Side-chain changes in a minibinder against a deazaflavin-dependent oxidoreductase

The target is a nitroreductase family deazaflavin-dependent oxidoreductase from Microbacteriaceae, or possibly one domain of it.

Target sequence: MPPIERMLADVTGGRMQISSVFVPSLILTTRGAKSGLARDTVLMYTADGYGRAIVAGTNWAAPSHPAWTYNLLAHPEAEITVRGRRYVVRASVIDGDARDRVWRHLESQWPEYRAYERDSGRTARLFLLTLVRKLHG

Starting binder sequence: SPLEALQEAFSIVKGYELLLRMIFVAVVQERLGVSKEEARRLFFKMMSEIEETYNRLAQKIREAEQ

The predicted pose of the binder on its target:
Amino acid sequence: MPPIERMLADVTGGRMQISSVFVPSLILTTRGAKSGLARDTVLMYTADGYGRAIVAGTNWAAPSHPAWTYNLLAHPEAEITVRGRRYVVRASVIDGDARDRVWRHLESQWPEYRAYERDSGRTARLFLLTLVRKLHG
Amino acid sequence: SPLEALQEAFSIVKGYELLLRMIFVAVVQERLGVSKEEARRLFFKMMSEIEETYNRLAQKIREAEQ
């Protein structure tokens, strides 16, 4: 067994393989809150189980919120690109009592993901991205 | 397109963030004798700087394509 796989098995109690630590990403295109210009960001996302995507403003636990979260608050209609296919989505904020349930769901895919929020010293902004329409070509 | 290629490459790198974090934290914690939390914060600092560099490069390419 390669050393990396042995370390993963030891740390996870045998639950993790290299393929199980990969998290899918999308490209989020937001409208800049001040500039009005398109801004692209590569984000990891988690499916909500009902055909929608959840994204979190964890920003590597930096103390400031990532710009794309301000952009979505100002302009909630955005585009995502997944494997070269483009979609218009609408962002809605996940707040209140739903936050703990959503974090548990995110951590089922990404162990200790909420540590990013704790280490940042801020409340990470969570968004649900709902499909509005598919873009052609 | 050059922008699409760079975005794909970086999304693959980000997709392995959990693996990279686990390895980095384990080695740094053992070799430097720091807490897991301190090792994690160092990893976050490093990755944030890498992503900032990626963002600058991607923006330059987007502007050149306009």
């Amino acid at each position: 067994m390669p050393p990396i796989e042995r370390m993963l098995a030891d740390v996870t109690g045998g639950r993790m393989q290299i393929s199980s630590v990969f998290v899918p990403s999308l490209i989020l295109t937001t409208r800049g809150a001040k500039s009005g210009l398109a801004r692209d960001t590569v984000l990891m996302y988690t499916a909500d189980g009902y055909g929608r995507a959840i994204v979190a403003g964890t920003n590597w636990a930096a103390p400031s919120h990532p710009a794309w979260t301000y952009n979505l608050l100002a302009h909630p209609e955005a585009e995502i690109t997944v494997r070269g296919r483009r979609y218009v989505v609408r962002a809605s904020v996940i707040d209140g009592d739903a936050r703990d349930r959503v974090w548990r769901h995110l951590e089922s895919q990404w162990p200790e993901y909420r540590a990013y929020e704790r280490d940042s010293g801020r409340t990470a902004r969570l968004f649900l991205l709902t499909l509005v329409r598919k873009l052609h070509g | 397109s050059p922008l699409e290629a760079l975005q794909e490459a970086f999304s693959i790198v980000k997709g392995y963030e959990l693996l990279l974090r686990m390895i980095f934290v384990a080695v740094v914690q053992e070799r430097l004798g720091v807490s897991k939390e301190e090792a994690r914060r160092l990893f976050f600092k490093m990755m944030s700087e890498i992503e900032e560099t990626y963002n600058r490069l991607a923006q330059k390419i987007r502007e050149a394509e306009q």

All structures and binding effects described here come from computation, and none has been measured.

1. Y54I replaces a tyrosine in the binder's second helix that rests against V42, a strand residue of the target. The predicted effect on affinity is detrimental. The variant cannot be placed on the target with confidence, so its contacts are unknown. The shorter, branched isoleucine may be unable to cover V42 as the ring does. The starting design remains the current lead.

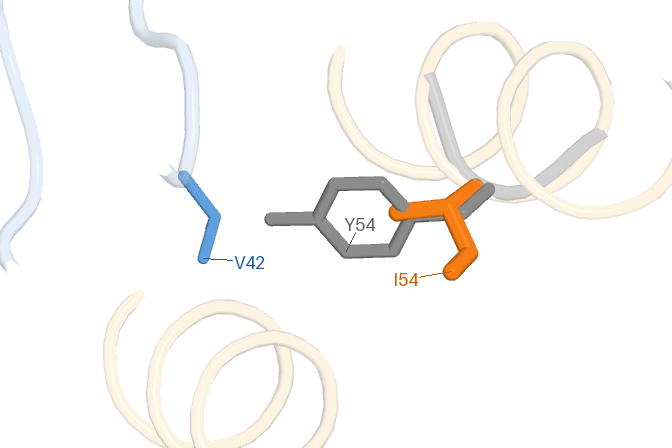
Y54I beside target V42, with the variant laid onto the earlier design's pose (old side chain gray, new one orange, target residues blue). Only one of the repeated predictions is pictured each time, with dashes for its possible hydrogen bonds; the description keeps to bonds found in a majority of the models.

2. F10W+Q59D alters a first-helix phenylalanine that packs against target V42 and a second-helix glutamine that only grazes target R39. Placed in the current lead, the pair favorably shifts predicted binding. W10 stays on V42, D59 finds no stable partner, and binder L18 gains contact with target Y113 and Y116. The larger ring may seat the helix better, although the two changes cannot be separated. Both are carried forward.

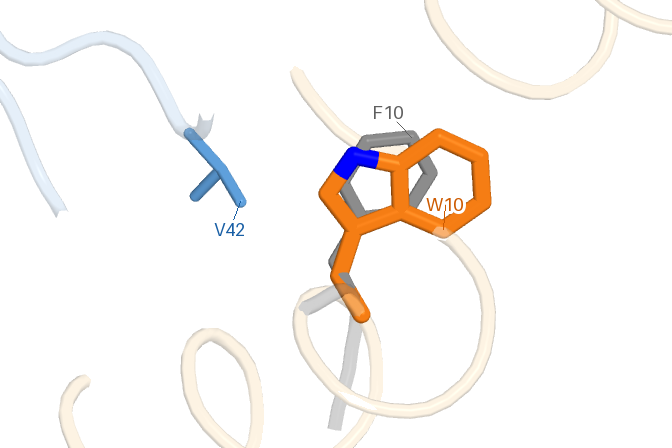
F10W and target V42.

3. W10R puts arginine in place of the tryptophan lying on target V42. Given this change, predicted binding drops sharply. No reliable pose emerges. Since both phenylalanine and tryptophan pack here, the likely explanation is that the valine needs a nonpolar face, which a flexible, charged side chain supplies poorly. W10 stays.

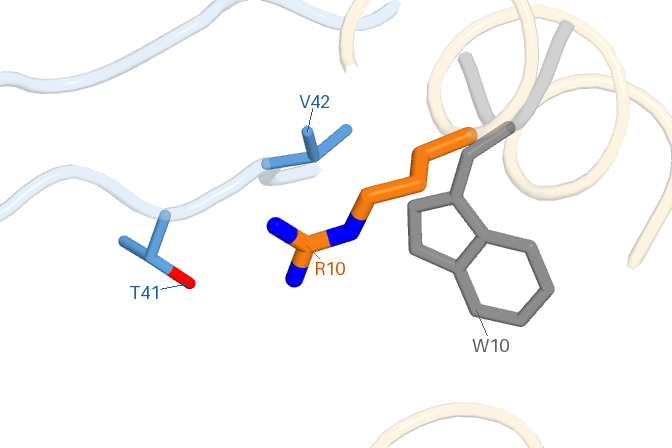
W10R with target T41 and V42.

4. I23V+E51D shortens two binder residues: I23, which touches target M7, and E51, which hydrogen-bonds to the loop residue W60 of the target. The expected effect on affinity is detrimental. Neither replacement holds a steady contact, and the salt bridge from binder K36 to target E112 is also lost. Each side chain is one carbon shorter, so lost reach is a plausible cause at either site. Neither change is kept.

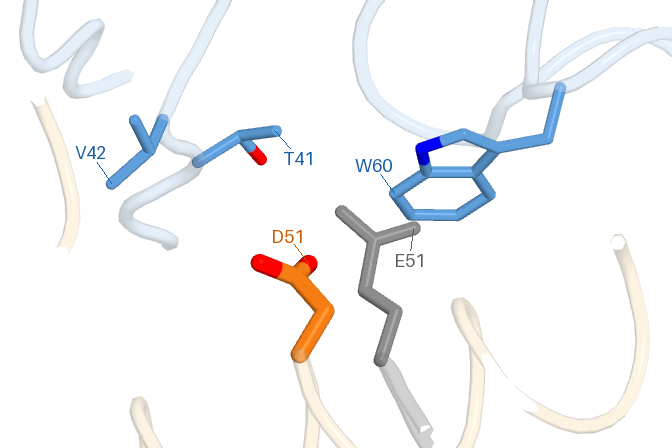
E51D with target T41, V42 and W60.

5. E51K reverses the charge of the glutamate bonded to target W60. In the current lead, it shifts predicted binding very unfavorably. The modelled complex is too uncertain for its contacts to be read. Glutamate can accept a hydrogen bond from the tryptophan's ring NH, whereas lysine can only donate, which may account for the loss. E51 is retained.

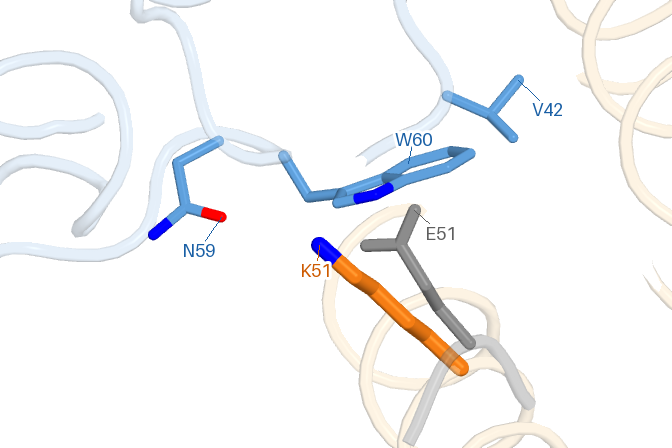
E51K with target V42, N59 and W60.

6. F44W enlarges a second-helix ring that contacts target W60, A61, Y116 and D119. With this change, computed binding rises. W44 leaves Y116 and D119 and lies along the target loop, touching W60, A61, A62 and P63. Binder W10 and K14 now reach W60 as well. The broad indole probably suits the small alanines and the proline, while helping to enclose W60. This variant becomes the current lead.

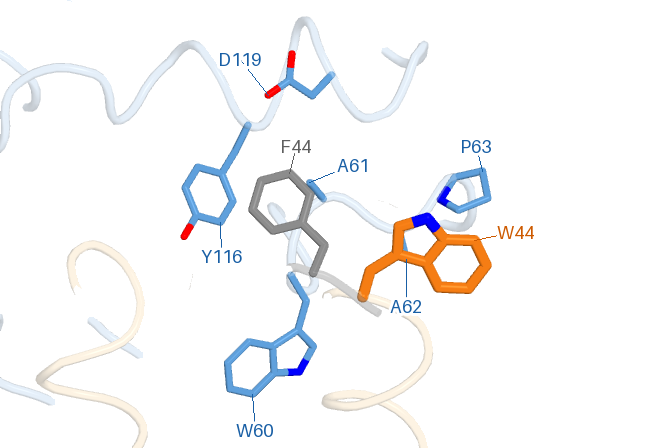
F44W with target W60, A61, A62, P63, Y116 and D119.

7. R21K exchanges a first-helix arginine that packs against target Y116 and D119 and forms a salt bridge with the latter. The predicted effect on affinity is detrimental. K21 preserves these interactions and adds target A61, so the contacts do not readily explain the result. Arginine's flat guanidinium group may fit beside the tyrosine and aspartate better than an amine does. R21 stays.

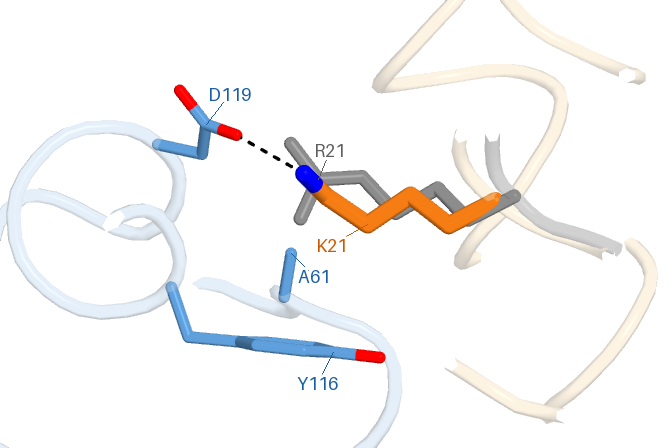
R21K with target A61, Y116 and D119.

8. L18K+I23V changes the binder leucine nestled among target V23, W110, Y113 and Y116, together with the isoleucine on target M7. Introduced into the current lead, the pair moves predicted binding strongly in the unfavorable direction. The binder shifts position, K18 merely brushes target W60, and binder V23 has no lasting contact. Burying a charge among aromatic rings is probably costly, but I23V may contribute too. Both changes are discarded.

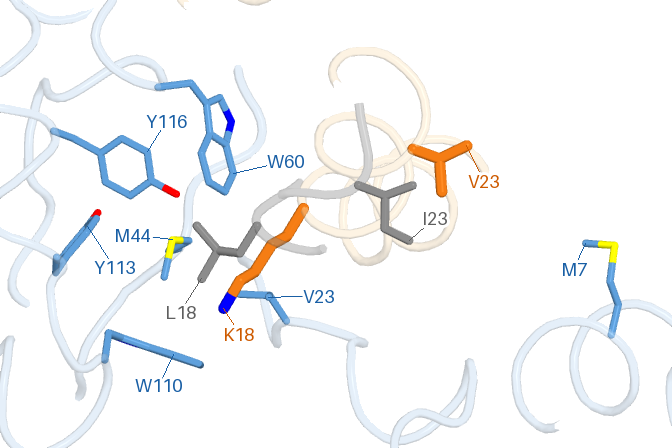
L18K+I23V with target M7, V23, M44, W60, W110, Y113 and Y116.

9. S48Q+R62Q replaces a binder serine at the edge of target W60 and the arginine that forms a salt bridge with target D40. Given these changes, expected binding falls steeply. Q48 packs against target W60 and A62 and hydrogen-bonds to the W60 backbone, while Q62 loses its hold on D40. The missing charge pair may outweigh the new contacts, or the glutamine may crowd the loop. The current lead is unchanged.

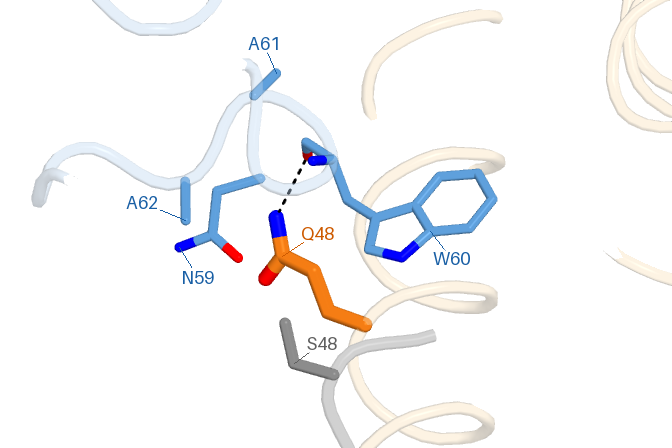
S48Q with target N59, W60, A61 and A62.

10. E17L removes a first-helix glutamate that packs against target M44, W60 and Y116 and whose backbone hydrogen-bonds to Y116. Essentially no effect on affinity is expected. L17 touches only W60, but binder S11 gains a hydrogen bond to target S25, and binder K14 gains one to the backbone of target V42. Such rearrangements may offset the losses, and the charge at position 17 appears dispensable. The current lead keeps E17.

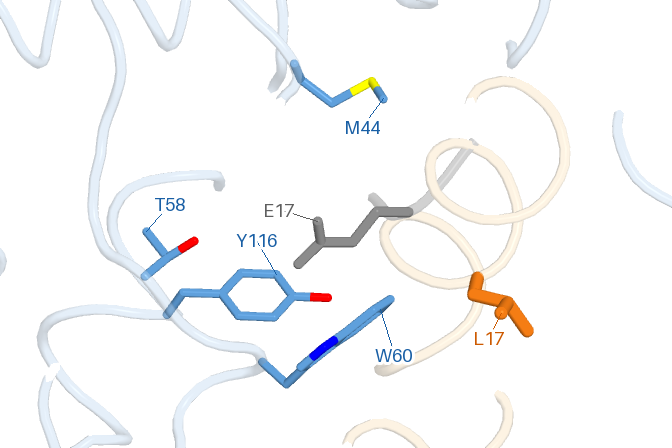
E17L with target M44, T58, W60 and Y116.

11. L18Y+R40N alters the binder leucine set against target V23, W110, Y113 and Y116, and a second-helix arginine that pairs with target D119 while lying near the like-charged R118. Together they cause a large unfavorable shift in predicted binding. The binder is displaced, Y18 lies on target W60 instead, and N40 has no steady partner. Tyrosine may be too bulky for the leucine's site, though the lost salt bridge could also be responsible. Neither change is adopted.

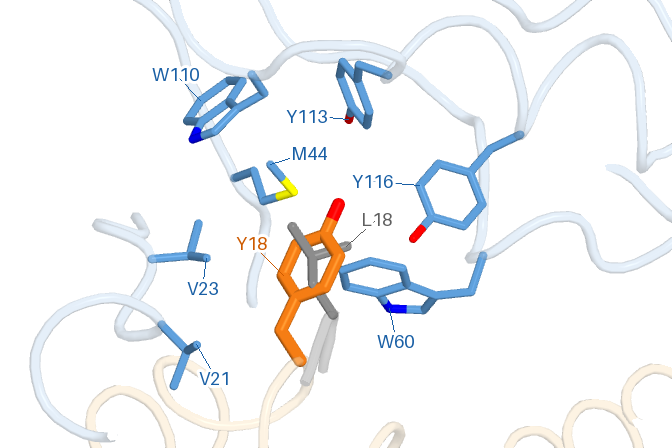
L18Y with target V21, V23, M44, W60, W110, Y113 and Y116.

12. W44R+E51Q changes the binder tryptophan covering the target loop from W60 to P63 and the glutamate that packs against and bonds to W60. Modelled binding to the target drops markedly. R44 turns toward target A115, Y116 and D119, forming a salt bridge with the aspartate, while Q51 preserves the glutamate's contacts. Uncovering the loop is therefore the likelier cause, although the lost charge at position 51 may matter. The pair is set aside.

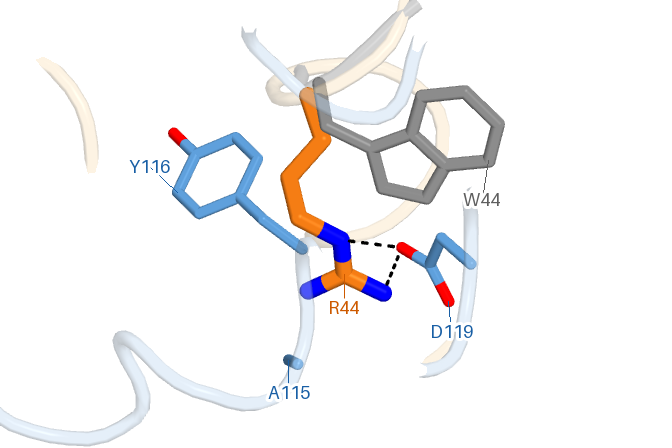
W44R with target A115, Y116 and D119, the old binder laid onto the new pose.

13. F43M+W44V replaces neighboring binder aromatics, F43 on target W60 and W44 along the loop from W60 to P63. The predicted effect on affinity is strongly detrimental. M43 still meets W60, but V44 reaches only target A61 and A62, and binder W10 and K14 lose W60. The smaller side chains probably loosen the enclosure around that tryptophan, though their separate shares are unknown. Both aromatics are retained.

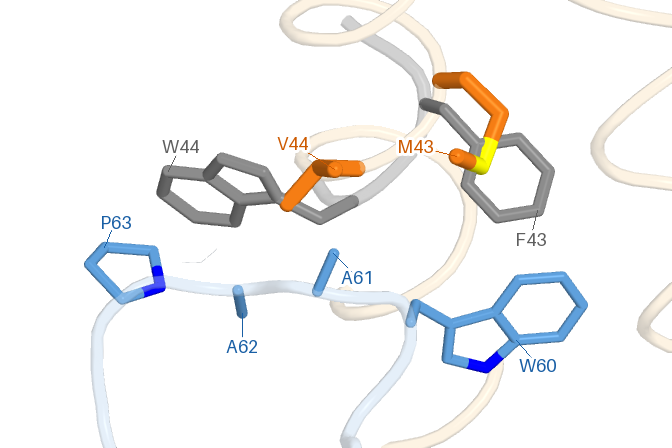
F43M+W44V with target W60, A61, A62 and P63.

14. E8K+M22K introduces lysines into the first helix, replacing a glutamate with no stable target contact and a methionine that packs against target V11, T12 and M16. In the current lead, these changes shift computed binding favorably. K8 remains without a partner, while K22 trades the methionine's packing for a salt bridge with target E112. That bridge is the most visible explanation, but the more positive overall charge could also help. Both changes enter the current lead.

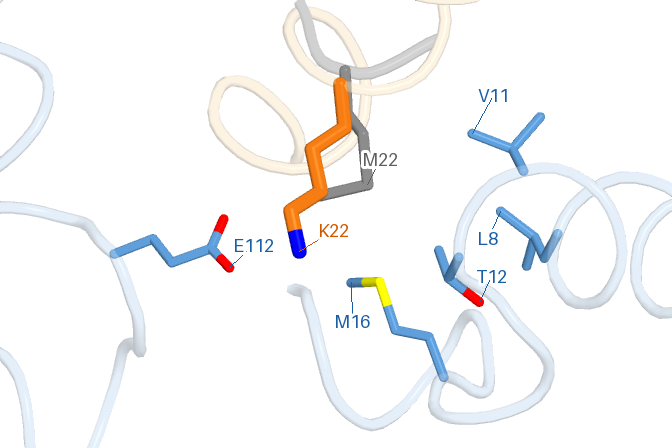
M22K with target L8, V11, T12, M16 and E112.

15. E17D+E51D shortens two binder glutamates, E17 against target M44, W60 and Y116, and E51 against W60. Given the pair, predicted binding drops. D17 keeps its contacts and adds a side-chain hydrogen bond to Y116, while D51 still bonds to W60 but no longer packs against it. E51D also appears in the unfavorable trial 4, which suggests that length matters there, although neither trial isolates it. Both glutamates stay.

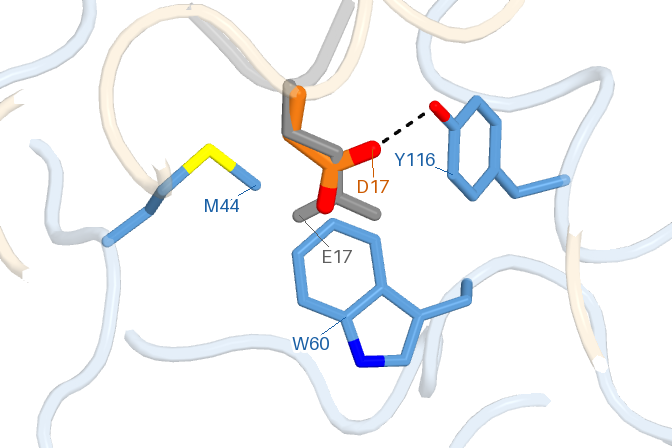
E17D with target M44, W60 and Y116.

16. G15Y adds a large side chain to a first-helix glycine whose backbone hydrogen-bonds to that of target V23. No appreciable effect on affinity is predicted. Y15 packs against target V23 and P24, but the backbone bond disappears, and binder Y16 leaves target V21 and F22 for L8. The gains and losses appear to cancel, and G15 is kept.

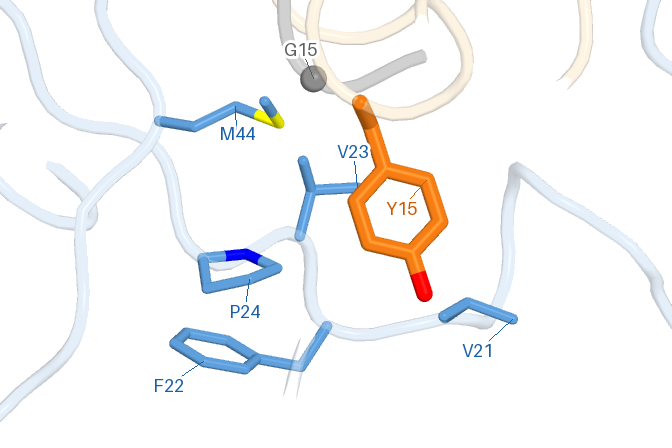
G15Y with target V21, F22, V23, P24 and M44.

The best design overall is that of trial 14, carrying E8K+F10W+M22K+F44W+Q59D. It is predicted to bind far better than the starting design, and its interface is modelled with confidence.

Final binder sequence: SPLEALQKAWSIVKGYELLLRKIFVAVVQERLGVSKEEARRLFWKMMSEIEETYNRLADKIREAEQ

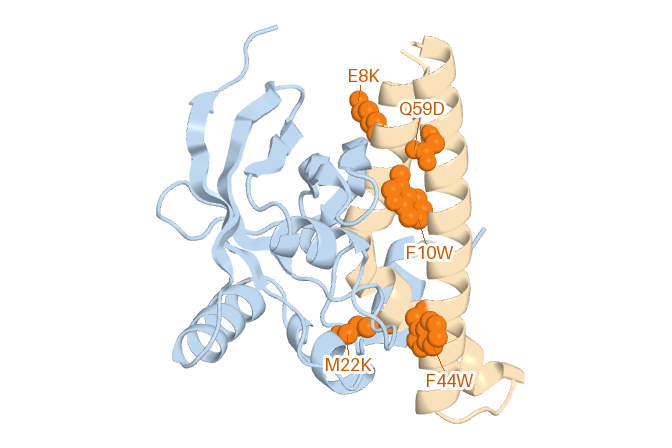
The whole final complex, with the target pale blue, the binder pale orange and the side chains that differ from the start as orange spheres.

Against this target, the predictions favor a binder that encloses W60 and covers V42 with aromatic side chains. Tryptophan at binder position 44 spans the target loop from W60 to P63, and tryptophan at position 10 touches both V42 and W60, with binder K14, F43 and M47 also lying against W60. Tyrosine is preferred to isoleucine at position 54. Glutamate suits position 51, probably because it both reaches W60 and accepts its hydrogen bond. Leucine at position 18 fits against target W110, Y113 and Y116, while binder Y16 and L19 cover the nonpolar patch around target V21.

Around this core, the favored design pairs positive side chains with the target's acids: binder R21 and R40 with D119, K22 with E112, and R62 with D40. Only the preference for arginine over lysine at position 21 is tested alone. Position 15 tolerates tyrosine and position 17 leucine, without predicted gain.

The clearest changes to avoid are arginine at position 10 and lysine at position 51. On the weaker evidence of paired changes, the predictions also disfavor lysine or tyrosine at 18, arginine or valine at 44, shorter side chains at 23 and 51, and neutral replacements for R40 and R62. New contacts appear not to compensate when they come at the expense of the nonpolar core or an established salt bridge.